# Replacements in a minibinder against a Brucella TetR regulator

The target was a TetR family transcriptional regulator from Brucella pseudogrignonensis.

Target sequence: MCSQPTGRNRGGIETCIRRAVDAGELVSTTNIRGLANLFHTFLMGIAFEARDGADGGDINEAVTALMQIWDRHMAT

Starting binder: MSKLSKKRSALIELIYYLIDELVEAVKEVAKEEGLTEEEEKTVIKVVASLVSAFMSAIERREKKEEEEQQ

Computed backbone of the complex, before any changes:
Amino acid sequence: MCSQPTGRNRGGIETCIRRAVDAGELVSTTNIRGLANLFHTFLMGIAFEARDGADGGDINEAVTALMQIWDRHMAT
Amino acid sequence: MSKLSKKRSALIELIYYLIDELVEAVKEVAKEEGLTEEEEKTVIKVVASLVSAFMSAIERREKKEEEEQQ
């Protein structure tokens, strides 16, 4: 699904999130584009700054925060 | 519990997609900037750390889903 050729850019992340909303895993009021932009910008920032180094602990904290943001949108 | 069993498929798929996108983005940055040996080592460590963080997130989610299905 998300790993298919049509999802190699920002649209692919958005497609994953839209499918989660359609499947009822996320609330129908989810800001799909906002959440997709958050994940995309996170990846690009890491990729762009990777040569300068990043602390593994900081990376773990950032991923944890991303998971918490996803959880806030879950349909419960 | 049934609602939580669905989230592993969408979130986990997204995480695998993000890992794939990370690898591609790093390759494009490396191609454009001509990295030094030290920069290449640093990039590899950062990529490994991020992949490790994503894999840990997947493991935690799968463990929670197994408990809910039993």
């Amino acid at each position: 699904m998300c790993s298919q050729p049509t999802g190699r850019n920002r649209g692919g992340i958005e497609t994953c999130i839209r499918r989660a909303v359609d499947a009822g895993e996320l609330v129908s009021t989810t800001n799909i584009r906002g959440l997709a932009n958050l994940f995309h910008t996170f990846l690009m920032g890491i990729a762009f700054e990777a040569r300068d180094g990043a602390d593994g602990g900081d990376i773990n904290e950032a991923v944890t925060a991303l998971m918490q943001i996803w959880d806030r949108h879950m349909a419960t | 519990m049934s609602k939580l069993s669905k989230k592993r498929s969408a979130l986990i798929e997204l995480i695998y997609y993000l890992i794939d996108e990370l690898v591609e983005a790093v390759k494009e940055v490396a191609k454009e900037e001509g990295l030094t040996e030290e920069e290449e080592k640093t990039v590899i460590k950062v990529v490994a750390s991020l992949v490790s963080a994503f894999m840990s997130a997947i493991e935690r989610r799968e463990k929670k889903e197994e408990e809910e299905q039993q």

Every structure and outcome here came from computational prediction, and none was measured in a lab.

## V46T

The predicted grip of the V46T mutant neither tightened nor loosened appreciably. Binder V46 had rested against target A50, G53 and A54. Threonine kept only A50 but hydrogen-bonded to its backbone, perhaps an even trade. The starting design remained the baseline.

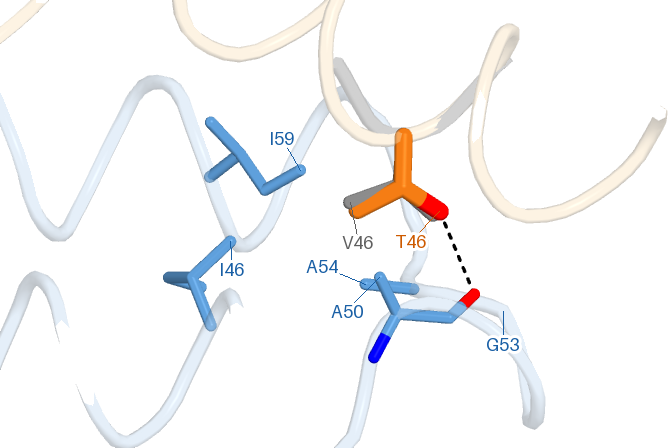
V46T near target A50, G53 and A54, with the old side chain gray, the new one orange and target residues blue. Throughout, dashed lines are the polar contacts of just the one model drawn; some don't hold up in repeat predictions, and the text doesn't count them.

## E13D/L14F/V43I

E13D/L14F/V43I had a strongly unfavorable predicted effect on binding. Binder position 13 had no stable contact either way, and I43 kept valine's partners. F14 added target I17 to leucine's hydrophobic patch, while binder A10 lost target A20 and W70. The larger ring may have shifted the first helix, but no replacement was isolated.

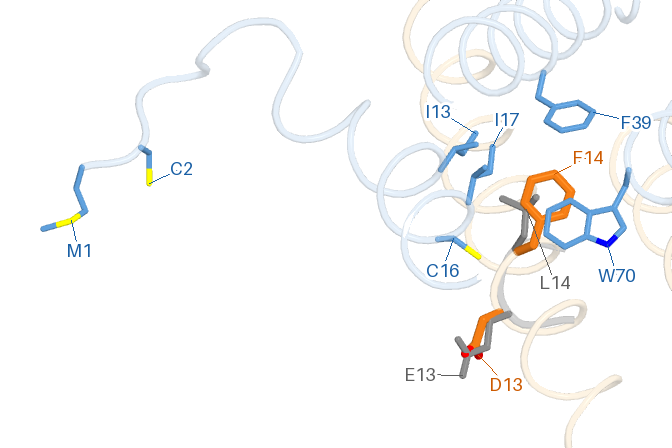
L14F and E13D with target I13, C16, I17, F39 and W70.

## F54E

With F54E, predicted binding went down sharply. Binder F54, on the second helix, had lain against target L43 and V63, and the mutant could not be placed reliably. Putting a charge on that hydrophobic surface was probably costly.

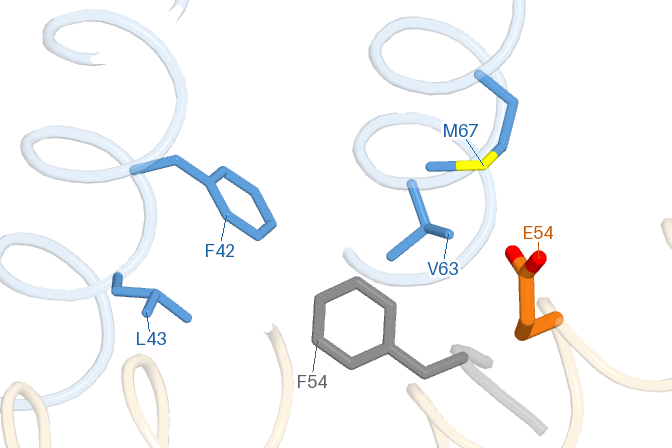
F54E laid onto the earlier design's pose, beside target L43, V63 and M67.

## L22F/V26I/V46L/F54I

L22F/V26I/V46L/F54I was also very unfavorable in the prediction, and no convincing complex emerged. It enlarged the binder side chains facing target L43, A47 and A50 while removing the F54 ring. Staying hydrophobic was evidently not enough, though the culprit was unclear.

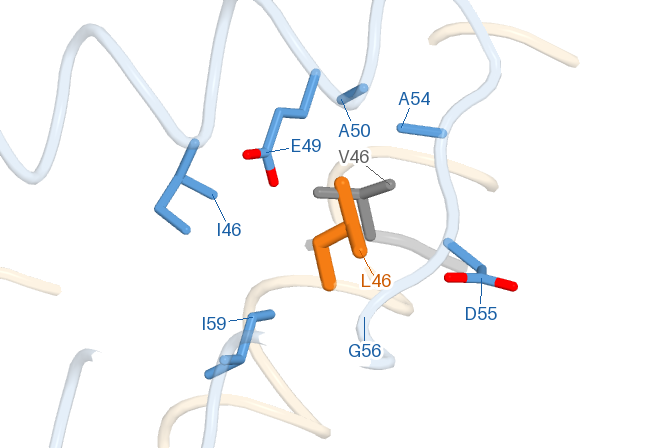
V46L near target I46, A50 and A54.

## K7E/Y17F/E39D/L50I

The modelled hold of K7E/Y17F/E39D/L50I loosened greatly. Binder E7 only grazed target E25, F17 lacked tyrosine's hydrogen bond to the target R8 backbone, and I50 lost target F42. The shorter D39 no longer reached target R51, which binder L35 and T42 also left. That erosion around R51 may have mattered, but the changes could not be separated.

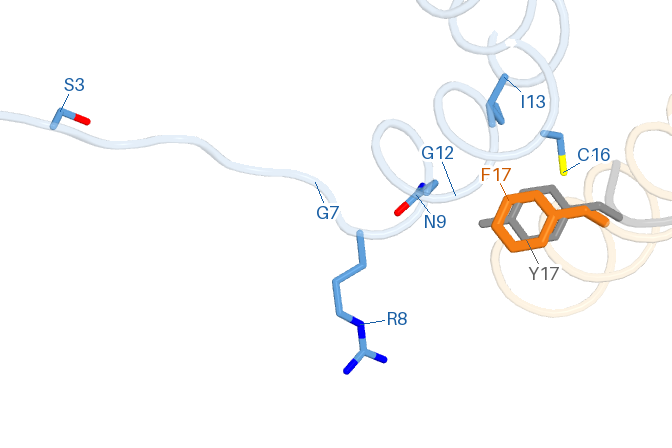
Y17F beside target R8, G12 and I13.

## A53Q

A53Q came out heavily unfavorable for computed binding. Binder A53 had sat against target N60 and V63, and with glutamine no dependable binding mode was found. The gap probably had room only for a small side chain.

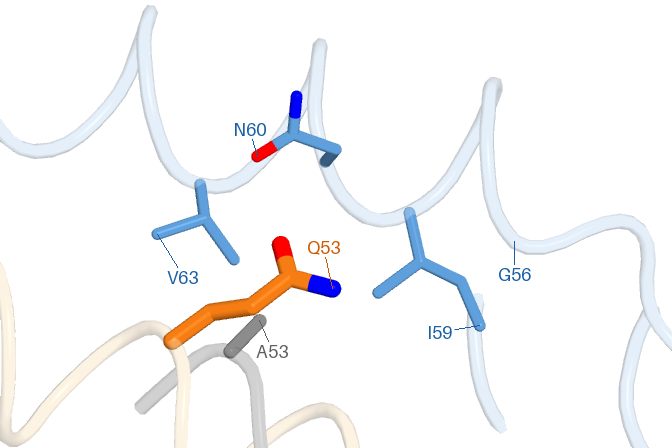
A53Q facing target N60 and V63.

## E33A

Applying E33A lowered predicted binding steeply. Binder E33, late in the first helix, had formed a salt bridge with target R51, which alanine scarcely reached. Binder E39 and T42 lost R51 too, suggesting that the charge pair had organized this end of the interface.

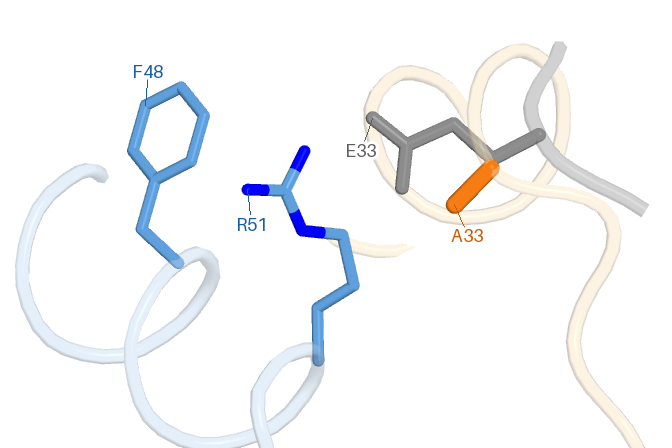
E33A beside target F48 and R51.

## L14A/E21I/R61K

For L14A/E21I/R61K, the prediction was strongly unfavorable, with no trustworthy placement. Binder L14 had nestled among target I13, C16, F39 and W70, and E21 had touched target L43. Binder R61 had made a salt bridge to target D71 and a hydrogen bond to the M67 backbone. Emptying the leucine's site was a plausible cause, though untested alone.

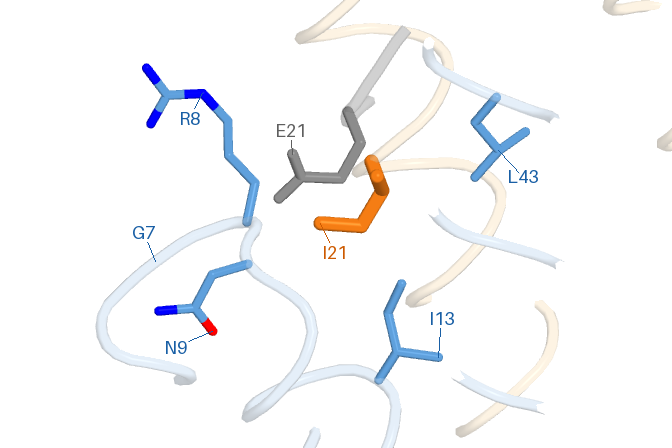
E21I near target I13 and L43.

## Y17L/V26W/E39W/V46Y

The Y17L/V26W/E39W/V46Y mutant was predicted to grip far more loosely. Binder L17 swapped tyrosine's contacts for target C16, W26 moved from target A47 to A50, and Y46 hydrogen-bonded to the target A54 backbone. However, W39, L35 and T42 all lost target R51. The added bulk may have pushed the binder out of its snug fit.

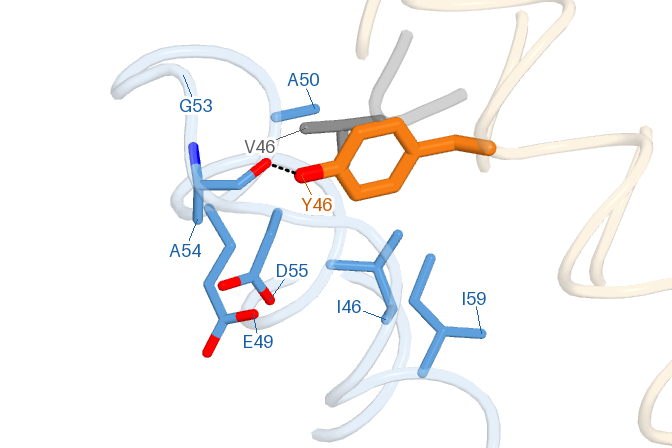
V46Y among target E49, A50, A54 and I59.

## A57L

The computed effect of A57L was unfavorable. Leucine touched only target M67, as alanine had, while binder A10, Y17 and T42 lost contacts with target W70, R8 and R51, respectively. The local contacts did not explain the decline.

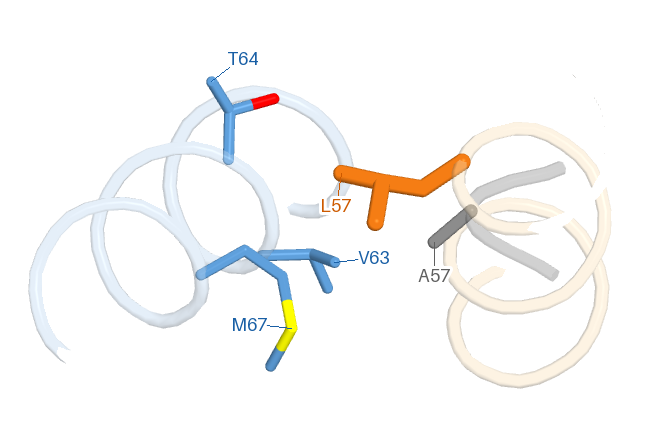
A57L beside target V63, T64 and M67.

## K7I/E33Y/A53I

Introducing K7I/E33Y/A53I sent expected binding far down and left the binder's position uncertain. Binder K7 had made no lasting contact, but the other replacements removed the salt bridge to target R51 and added bulk facing target V63. Either could have sufficed, judging from the earlier single mutants.

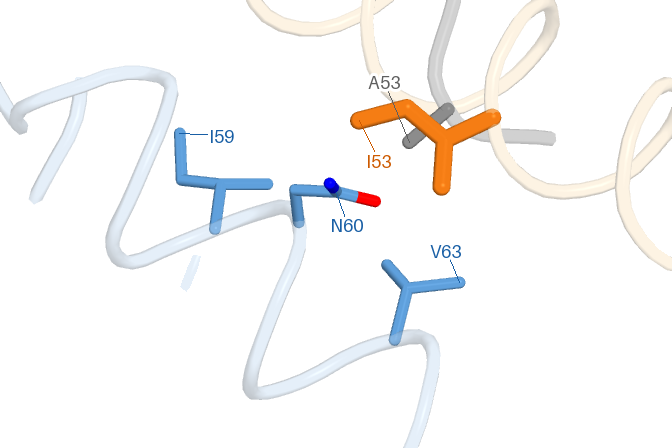
A53I facing target I59, N60 and V63.

## R8N

R8N was favorable for predicted binding and became the baseline. In the binder's N-terminal loop, arginine had brushed target E25, and asparagine brushed both E25 and M74. The binder S9 backbone gained a hydrogen bond to target E25, and R61 gained packing on target M67, although A10 lost target W70 and Y17 lost its hydrogen bond. The benefit seemed indirect, perhaps a resettling of the helix start.

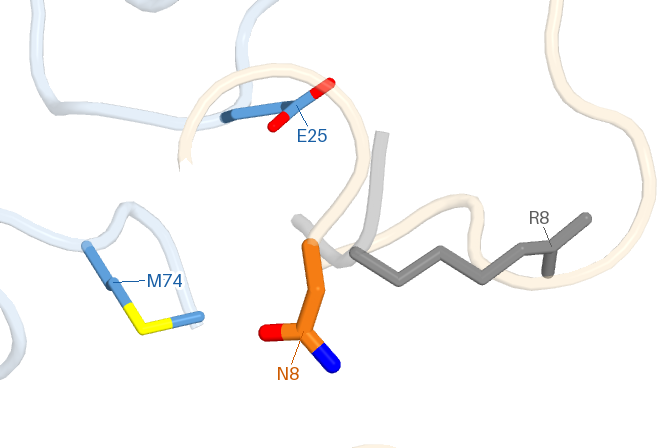
R8N near target E25 and M74.

## S9R/A25T/V46T

On that baseline, S9R/A25T/V46T tightened the modelled grip, and all three were carried forward. Binder T25 settled against target M44, which alanine had only skimmed, and T46 again bonded to the target A50 backbone. R9 lost serine's backbone bond to target E25, while binder A10 regained target W70. V46T had been neutral alone, so the gain may have come from the other replacements or the combination.

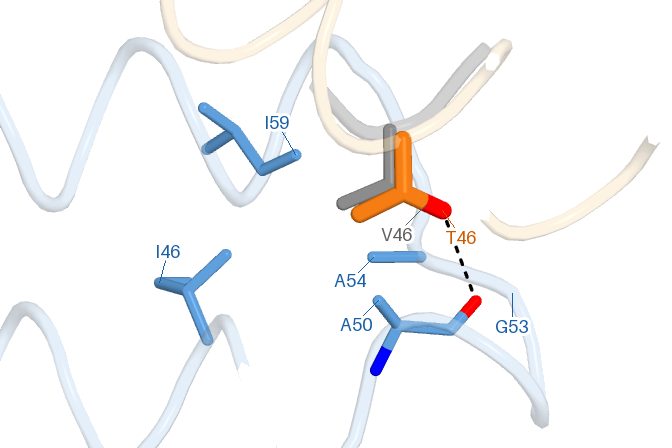
V46T with target I46, A50, G53 and A54.

## L4I/V29L/A57H

L4I/V29L/A57H had an unfavorable predicted effect despite new contacts. Binder position 4 still had no steady partner, L29 reached target A47 and F48, and H57 added target V63 and a hydrogen bond to T64. Binder A10 lost target W70, but the contacts offered no clear explanation.

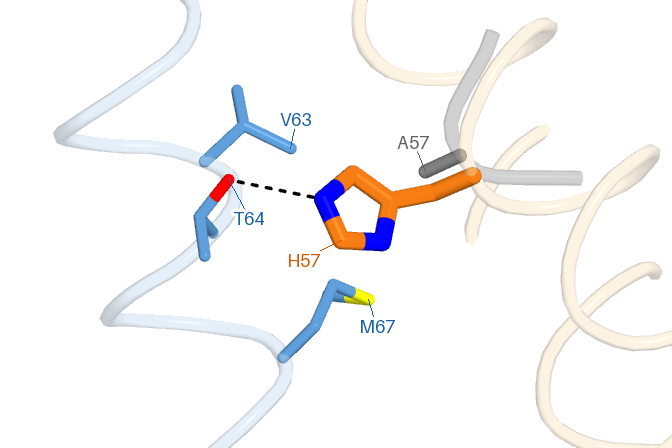
A57H against target V63, T64 and M67.

## L22W/V26A/L50W/A53F

With L22W/V26A/L50W/A53F, computed binding fell a long way, and no credible complex formed. Besides trimming binder V26, it put large rings at positions that had faced target L43, I46 and V63. Crowding was the likely problem, consistent with the other enlargements of binder A53.

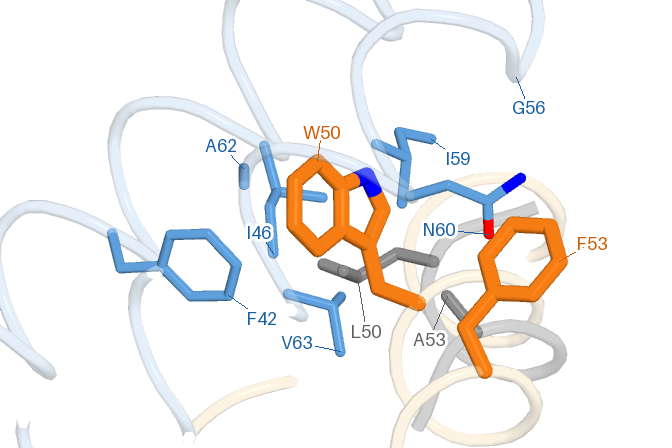
L50W and A53F near target F42, I46, I59 and V63.

## L18A/V26A/L50V/A57H

L18A/V26A/L50V/A57H was predicted to be favorable and became the baseline. Binder A18 and A26 retained only glancing contacts, V50 kept target I46 and I59 but lost F42, and H57 touched target M67. Binder E21 gained a hydrogen bond to target H40, and L22 moved from target L43 to I46. Smaller side chains may have let the helices reseat, but no single replacement could take credit, and V26A and A57H had both appeared in poorer mutants.

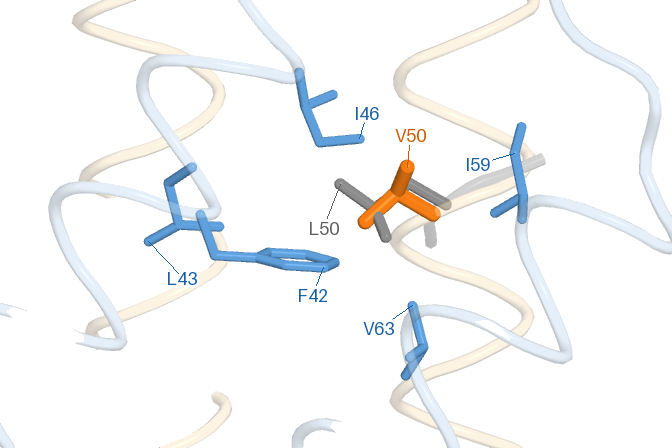
L50V with target F42, I46 and I59.

## The resulting binder

The best design carried R8N/S9R/L18A/A25T/V26A/V46T/L50V/A57H. Its interface was modelled with confidence, and its predicted binding was far better than the starting design's.

Final sequence: MSKLSKKNRALIELIYYAIDELVETAKEVAKEEGLTEEEEKTVIKTVASVVSAFMSHIERREKKEEEEQQ

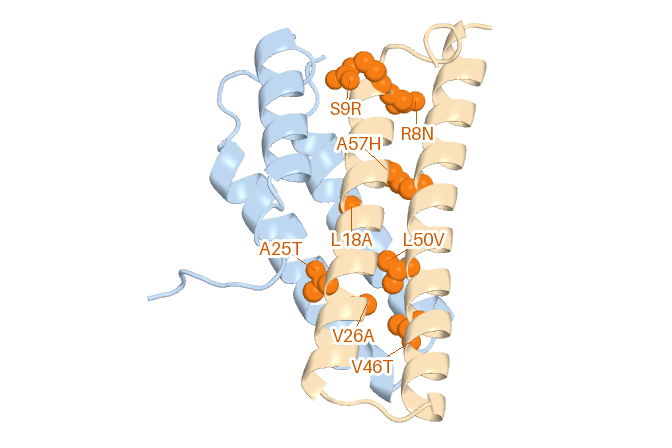
The final complex, with the target pale blue, the binder pale orange and side chains that differ from the start as orange spheres.

## What the target wanted

The predictions favored a hydrophobic center with charged edges. Single replacements gave the clearest evidence, supporting an acidic binder E33 against target R51, a large nonpolar F54 against target L43 and V63, and a small A53 beside target V63. The final model also placed binder L14 against target C16, F39 and W70, V50 against target I46 and I59, and L35, E39, T42 and V43 around target R51. At the other edge, binder R9 and E13 formed salt bridges with target E25 and R19, though neither was tested alone.

The models preferred asparagine to arginine at binder position 8, accepted valine or threonine at 46, and tolerated smaller residues at 18, 26 and 50 in combination. They disfavored charge at 54, bulk at 53, leucine at 57, loss of the R51 salt bridge and several large rings added together. Extra contacts alone did not reliably improve predicted binding.